# Editing a minibinder against a carbohydrate sulfotransferase

Our starting design was a 77-residue minibinder, modelled with three helices and a long loop resting against a carbohydrate sulfotransferase. Nothing here was measured in a lab: the structures and the outcomes of the edits were all computational predictions.

The target, possibly a single domain of the enzyme: MQSEKCCPKFDPAPWQEKRFDWHDKLFVKDHVFTLFYMPITFGRTVKRMLKKLEASDATCQDNMILSDHTSKWNMDLYMAVDKPLKDAENVTFNGHMLSKVYEGPYKDTGKWCNDFETFAGEHKLNINQWFMWYTTCPKCAKKYGKNYVAILGKTNYLL

The starting binder: NDDDDDNSSSSRRAHRKFFELMEKFFDLLESLGGGEDPEEDFARFFFDDDGDYVDEDDPAARALIVFYLQFARRLLQ

Here is the predicted structure of the unmutated complex.
């Protein structure tokens, strides 16, 4: 019986309004075809990435899968991993990161992005690259009573 | 607005466009849903009833994709 199958419960505390640096943080990169920005092949891509994770006996660190919309036709996905995966595009991230966790319905993501930009400005940071971290599927959100979306930004100082 | 391919500001612009479309799409789903949860309807792009990932070949996901395409064409023209 699998009535209790849910994503791991997300802990917002390590990511709430944080600034930190990544030094060669390891990810596996893949891509999602988007149709006028809607990520059409999202499920197929994640399943492919998870198969590679399992085949390499690796772990998805913090259960982190970051989304980066790059155009109306493409969204990159980055899965944090503890070691390089076989037959995968392994990449590393370096830089100053800003994160903030939002709680509420997905409908509010536009408002959260506005808030995140304001938050970055308060720290005199420019956001070079945006990442969305969707932590909870709707079934798990109902079970937990909460839905969290984290926004991460790769940043530099405003001049 | 056609500078989606240029650089990091192109990525920022793409994110904002996605969220603008999603907000309008949620409003549409809410207006049509007859008391249903638009977040759950939207989630059918990505998850089945058990919370497992689905791909675009899933019949419910495909129906939603077709509906979204018609919405996006009208709005983005």
């Amino acid at each position: 019986m699998q009535s209790e199958k849910c994503c791991p419960k997300f802990d917002p505390a390590p990511w709430q309004e944080k600034r930190f640096d990544w030094h060669d943080k390891l990810f596996v990169k893949d891509h999602v075809f988007t149709l006028f920005y809607m990520p059409i092949t999202f499920g197929r891509t994640v399943k492919r990435m998870l198969k590679k994770l399992e085949a390499s006996d690796a772990t998805c660190q913090d259960n982190m899968i970051l989304s980066d919309h790059t155009s109306k036709w493409n969204m990159d996905l980055y899965m944090a991993v503890d070691k390089p995966l076989k037959d995968a595009e392994n990449v590393t991230f370096n830089g100053h990161m800003l994160s903030k966790v939002y709680e509420g319905p997905y409908k509010d993501t536009g408002k959260w992005c506005n808030d995140f930009e304001t938050f970055a400005g308060e720290h005199k940071l420019n956001i070079n690259q945006w990442f969305m971290w969707y932590t909870t599927c709707p079934k798990c959100a109902k079970k937990y009573g909460k839905n969290y979306v984290a926004i991460l930004g790769k940043t530099n100082y405003l001049l | 607005n056609d500078d989606d391919d240029d650089n990091s500001s192109s990525s920022r612009r793409a994110h904002r466009k996605f969220f603008e479309l999603m907000e309008k799409f949620f409003d549409l789903l809410e207006s049509l849903g007859g008391g249903e949860d638009p977040e759950e309807d939207f989630a059918r792009f990505f998850f089945d009833d058990d919370g497992d990932y689905v791909d675009e070949d899933d019949p419910a996901a495909r129906a939603l994709i077709v509906f979204y395409l018609q919405f996006a064409r009208r709005l983005l023209q």

The binder's first helix lay across the target's strands, at H69 and W130, and reached the target helix bearing Y106 and T109. All three binder helices touched a largely hydrophobic target loop, L35 to I40, and the second also met target P138 and K142. In the binder's long loop, an acidic stretch faced target R44 and K47. Each new design was made from the best so far, the current lead, and compared with it.

1. We begin with H15->Y and F19->L, which reduced predicted binding. Binder H15 had hydrogen-bonded to target D68 and the backbone of H69 and W130. Tyrosine lost those bonds and leaned toward target C113 and M132, which the binder's F19 had covered, while the smaller leucine reached only target T109. Either the lost bonds or the altered packing could have been responsible.

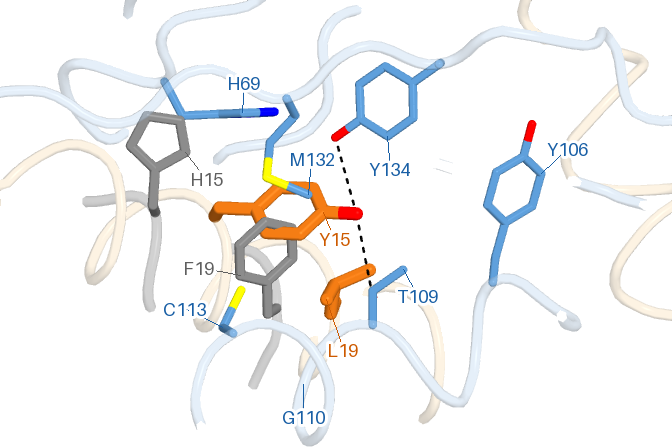
H15->Y and F19->L near target H69, T109, C113 and M132, with old side chains in gray, new ones in orange and target residues in blue. Here and below, any dashes link polar atoms that lie close in one sampled model; the description keeps to bonds found in a majority of the models.

2. With R16->Q, F26->P, E39->D and D50->F, the design underperformed badly in silico. It could not be placed reliably, so we had only the old contacts to go on. Binder R16 had paired with target E117, and binder F26 and E39 had both engaged target Y106 and K107. Proline may also have distorted the first helix, though no edit was tested alone.

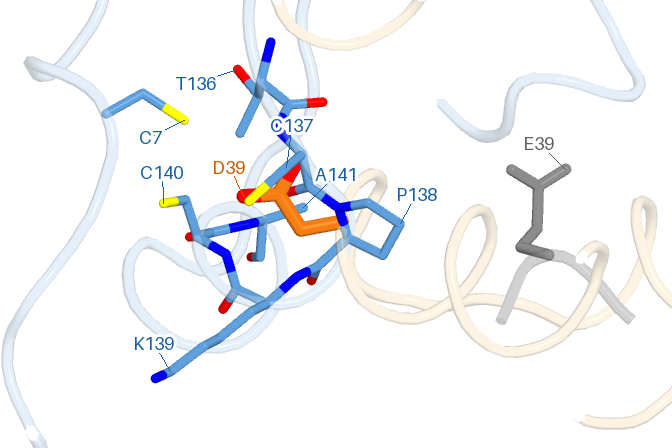
E39->D, with the variant laid onto the earlier design's pose, and target residues T136 to A141.

3. D4->T, K17->W and D50->E left predicted binding essentially unchanged. Binder position 4 had no lasting contact before or after, and tryptophan rested on target Y37 as lysine had. Position 50 bonded to target K139 through its own backbone, which plausibly made a longer side chain unimportant.

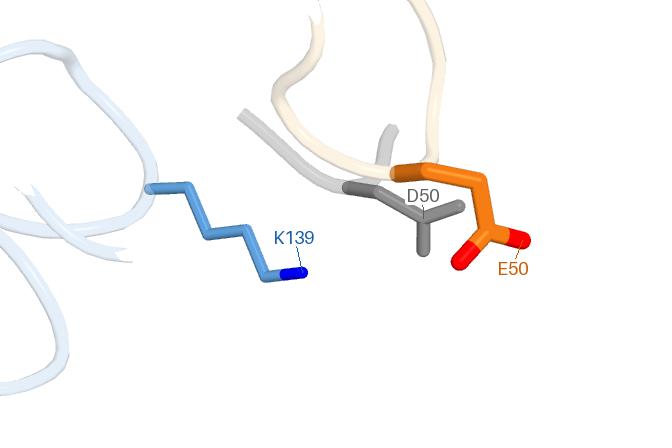
D50->E beside target K139.

4. The design carrying L21->F, E39->Y and L76->I roughly matched the current lead in silico. Phenylalanine touched target F36 as well as Y37, and isoleucine stayed on target F36. Tyrosine still lay against target Y106 but gave up glutamate's hydrogen bonds to the target backbone, suggesting that they were dispensable or their loss was offset.

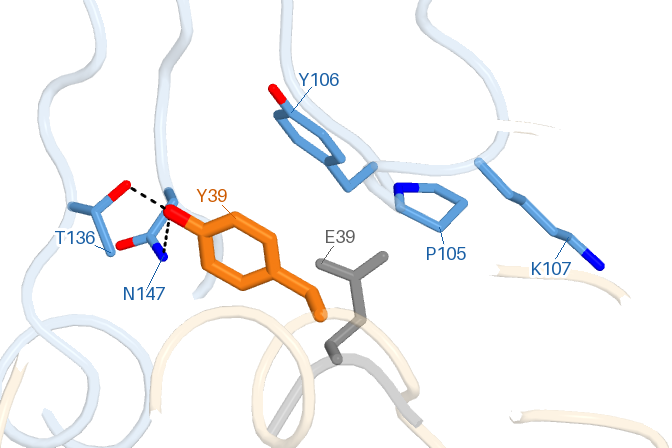
E39->Y with target P105, Y106 and K107.

5. After M22->L, F42->Q, F46->Y and Y53->G, predicted binding was greatly reduced, and no dependable arrangement of the complex emerged. Binder Y53 had covered target F42, G43, V46 and K47, while the binder's own F42 had rested on target M38. Removing one ring and replacing another with a polar side chain probably cost hydrophobic packing.

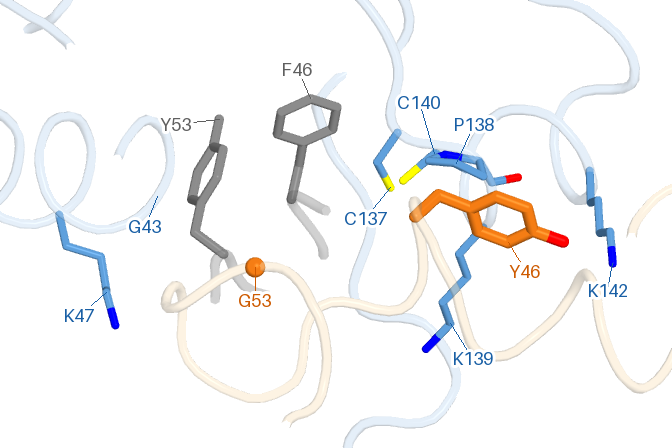
Y53->G and F46->Y, with the variant overlaid on the earlier design's pose, and target G43, K47, C137 and P138.

6. H15->N with F46->V underperformed in silico. Asparagine preserved the hydrogen bonds to target D68 and H69 but lost touch with target W130. Valine still met target F42 but no longer P39. Both side chains had shrunk, so thinner packing was a reasonable explanation.

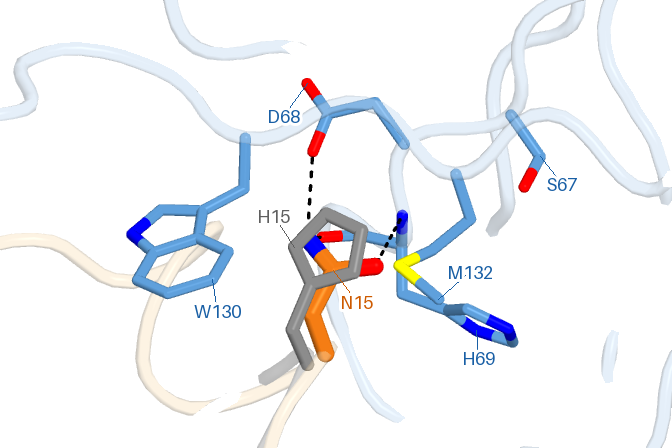
H15->N among target D68, H69, W130 and M132.

7. Next came A14->F, F42->L, L69->Y and A72->D, and predicted binding was sharply reduced. The binder's placement became uncertain. Its A72 had faced target F36, a poor neighbor for a charged aspartate, and its A14 had sat against target Y37 and H69 to S71, where a rigid ring might not fit. The starting design remained the current lead.

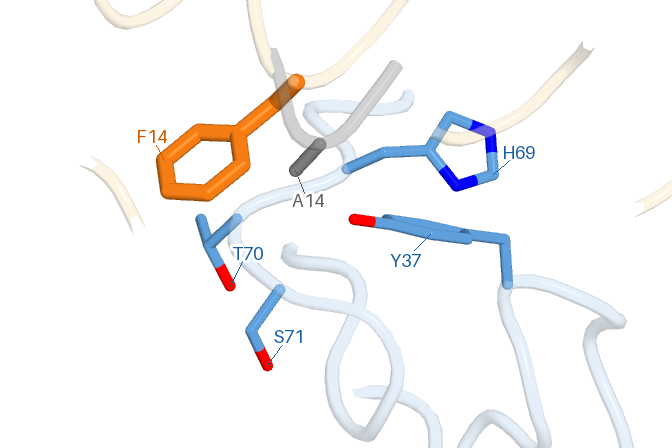
A14->F beside target Y37, H69, T70 and S71.

8. D52->N and L76->F improved predicted binding, and both were carried forward in the current lead. Binder position 52 made no persistent contact in either form. Phenylalanine sat on target F36 as leucine had, perhaps with a better fit of ring against ring, although an indirect benefit from removing the aspartate's charge could not be excluded.

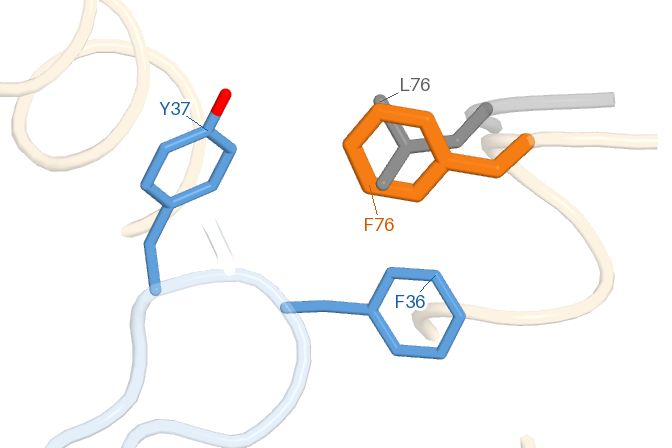
L76->F next to target F36 and Y37.

9. Adding A14->L, M22->R, F42->Y and F46->Y gave a design that outperformed the current lead in silico and replaced it. Leucine touched target S71 as well as H69 and T70. Arginine hydrogen-bonded to target T109, where methionine had lacked a regular partner. Both tyrosines preserved the earlier packing, and binder Y46 added a hydrogen bond to the backbone of target P39. The gain may have come from adding polar bonds while keeping hydrophobic cover. F46->Y had also appeared in design 5, a reminder that a group's result cannot be pinned on each member.

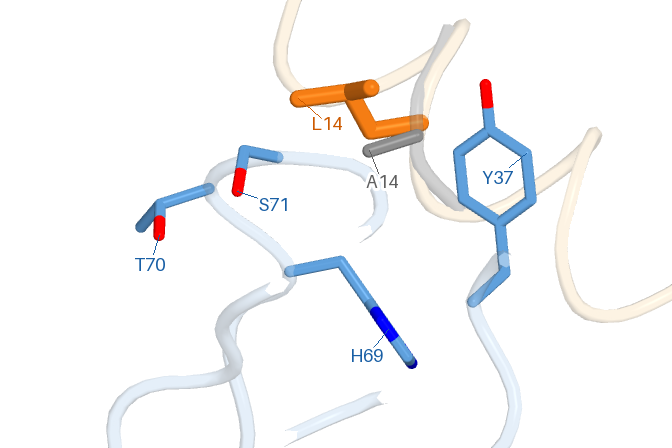
A14->L with target Y37, H69, T70 and S71.

10. R16->Y, K17->M, F18->N and F45->L underperformed by a wide margin in silico, leaving no trustworthy model of the interface. Binder F18 had nestled among target Y37, M38, P39 and H69, with binder F45 also on target M38. Losing those rings probably uncovered the hydrophobic loop, and replacing arginine, which had bonded to target N114, may have contributed.

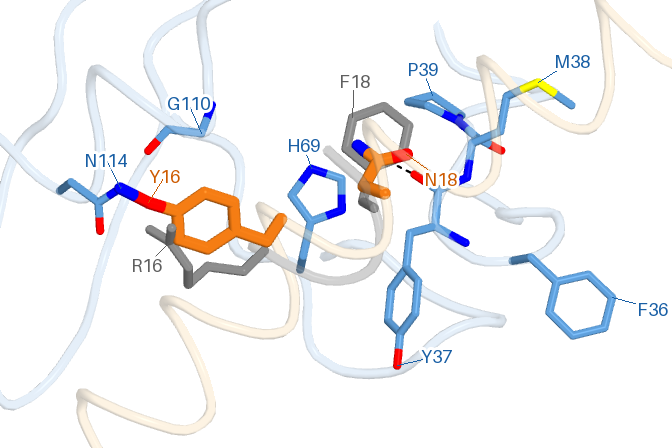
F18->N and R16->Y near target Y37, M38, P39, H69 and N114.

11. With F18->E and E40->H, predicted binding was greatly reduced. Glutamate at binder position 18 still touched target Y37 and H69 but lost M38 and P39, and binder Y46 lost its bond to that loop's backbone. Histidine gave up the salt bridge to target K142 and only grazed target P138. A charge in hydrophobic surroundings seemed the likelier cause.

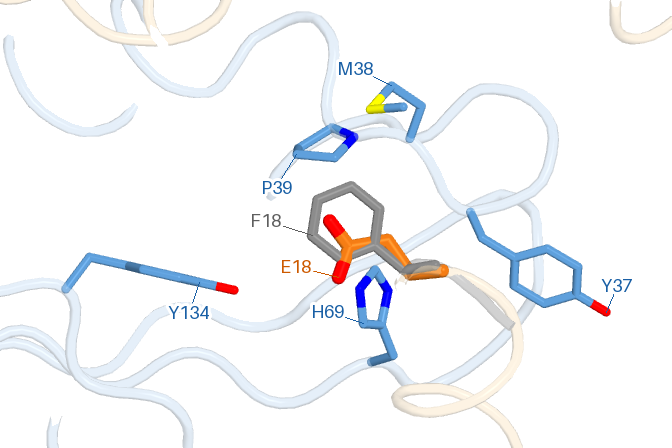
F18->E among target Y37, M38, P39 and H69.

12. R16->K and E40->L made no appreciable difference to predicted binding. Lysine maintained the hydrogen bond to target N114, and leucine exchanged the salt bridge for packing against target P138, K139 and K142. That bridge therefore looked replaceable, which strengthened the suspicion against F18->E in the previous design.

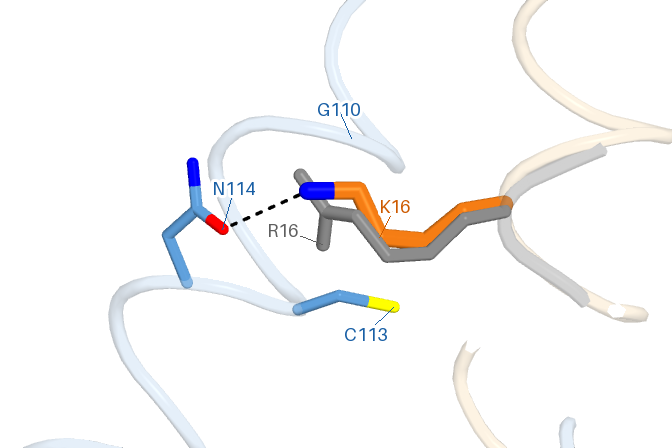
R16->K beside target G110, C113 and N114.

13. The design with R12->H, L14->K, F19->D and Y68->V underperformed severely in silico and found no convincing position on the target. Binder R12 had paired with target E117, binder F19 had covered target T109, C113 and M132, and binder Y68 had bonded to the backbone of target L35 and F36. Aspartate suits a largely nonpolar patch poorly, and valine has no hydroxyl, so several anchors may have failed together.

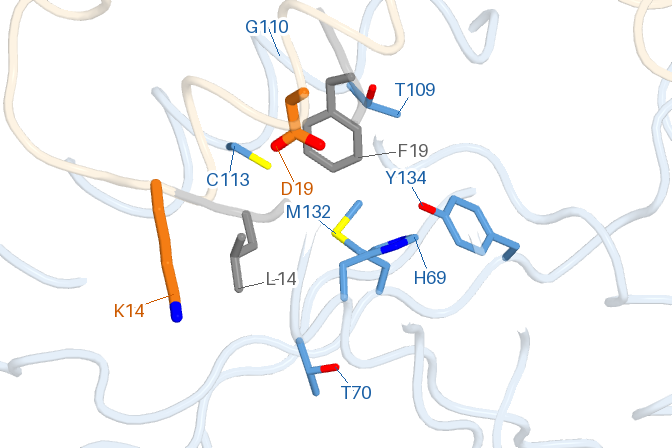
F19->D and L14->K with target H69, T70, T109, C113 and M132.

14. F47->V, E56->Y and F76->Y brought a large reduction in predicted binding, with the new contacts too uncertain to read. Binder F47 had lain on target C137 and P138, binder E56 had formed a salt bridge with target R44, and binder F76 had met target F36. The lost ring, the lost charge or the added hydroxyl might each have mattered.

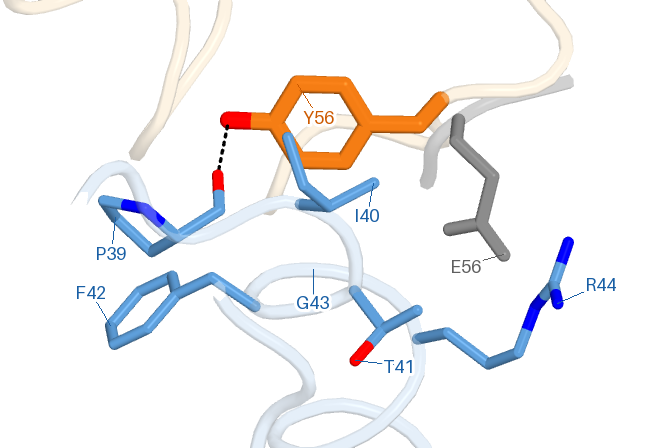
E56->Y near target I40, T41 and R44.

15. For K17->D with D55->N, predicted binding was about unchanged. Aspartate added a hydrogen bond to target Y37. Asparagine replaced the salt bridges to target R44 and K47 with hydrogen bonds, and binder D57 also lost its bridge to target R44. The new polar contacts may have made up for the missing charge pairs.

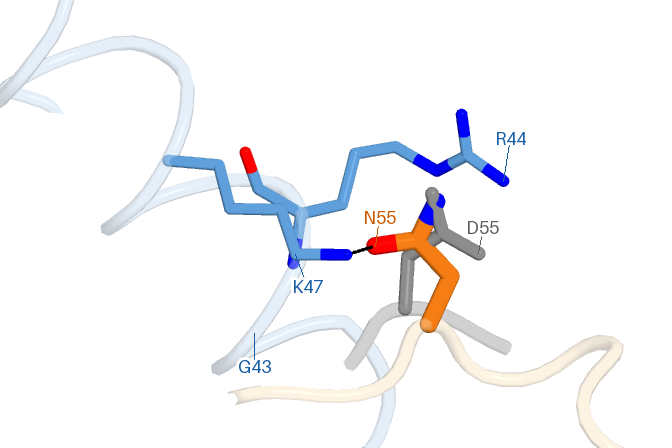
D55->N beside target G43, R44 and K47.

16. A43->L, F47->Y and A72->L together outperformed design 9 in silico, making this the current lead. Binder L43 reached target Y106 while keeping alanine's contact with target P138. Binder Y47 stayed on target C137 and P138, and binder L72 on target F36. The larger side chains plausibly filled the interface more completely.

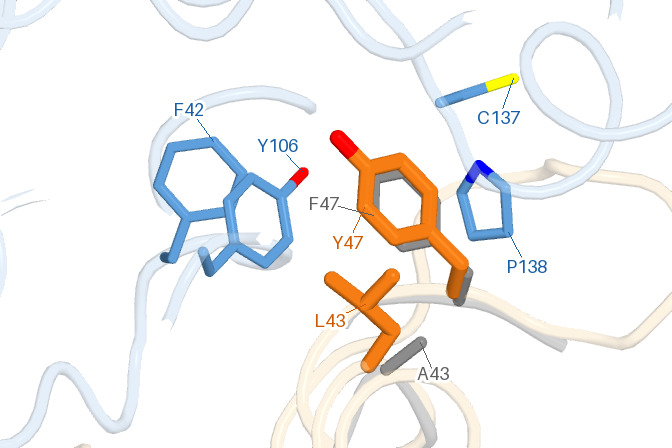
F47->Y and A43->L with target F42, Y106, C137 and P138.

17. L21->Y, L69->I and Q70->K performed on a par with the current lead in silico and were not kept. Tyrosine met target F36 and Y37 just as leucine had, isoleucine remained on target L35, and binder position 70 had no consistent partner either way.

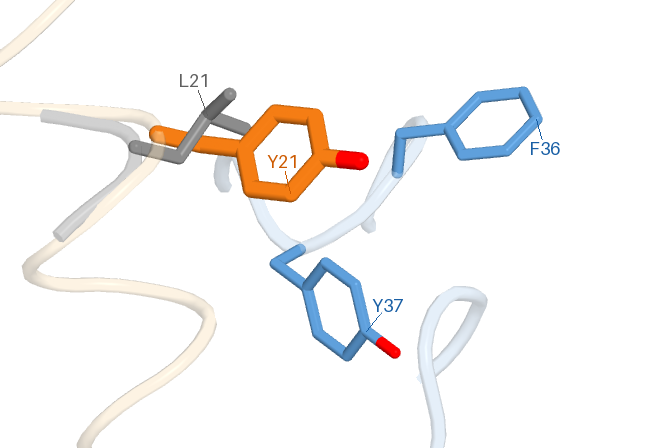
L21->Y next to target F36 and Y37.

The best design overall was design 16: NDDDDDNSSSSRRLHRKFFELREKFFDLLESLGGGEDPEEDYLRFYYDDDGNYVDEDDPAARALIVFYLQFLRRLFQ

It carried A14->L, M22->R, F42->Y, A43->L, F46->Y, F47->Y, D52->N, A72->L and L76->F. Its interface was modelled with confidence, and predicted binding was greatly improved over the start.

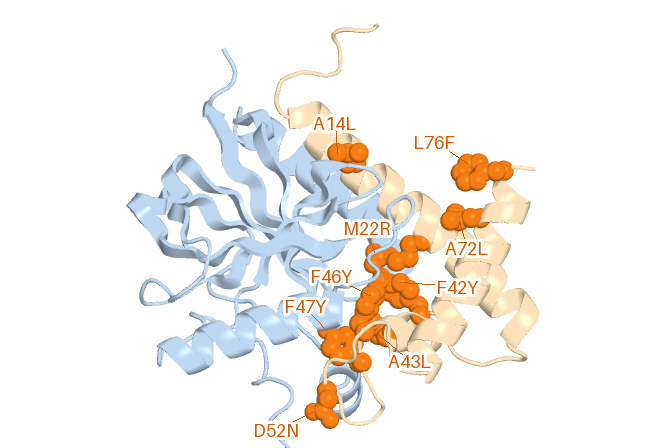
The whole final complex, with the target in pale blue, the binder in pale orange and side chains that differ from the start as orange spheres.

So what did this target want from a binder? Since edits always came in groups, the preferences at single positions were inferences. Above all, the predictions favored generous hydrophobic cover of the target's L35 to I40 loop, with aromatic rings at binder positions 18, 42, 45, 46, 68 and 76 and leucine at 72. They also favored binder F19 against target C113 and M132, binder L43 and a ring at 47 against target P138, and binder Y53 over target F42 and V46.

Around that core, the predictions favored binder L14 and H15 on the target's strands, binder R22 bonding to target T109, and tyrosines at binder positions 46 and 68 bonding to the target backbone. The best design also kept binder R12 opposite target E117 and acidic residues at binder positions 55 to 57 opposite target R44 and K47, though not every salt bridge appeared necessary. Binder positions 16, 17, 21, 39, 40, 55 and 69 each tolerated at least one substitute.

The edits to avoid, on these predictions, were those that put charged or small polar side chains at binder positions 18, 19 or 72, shrank the interface rings, replaced binder H15 or introduced proline into the first helix.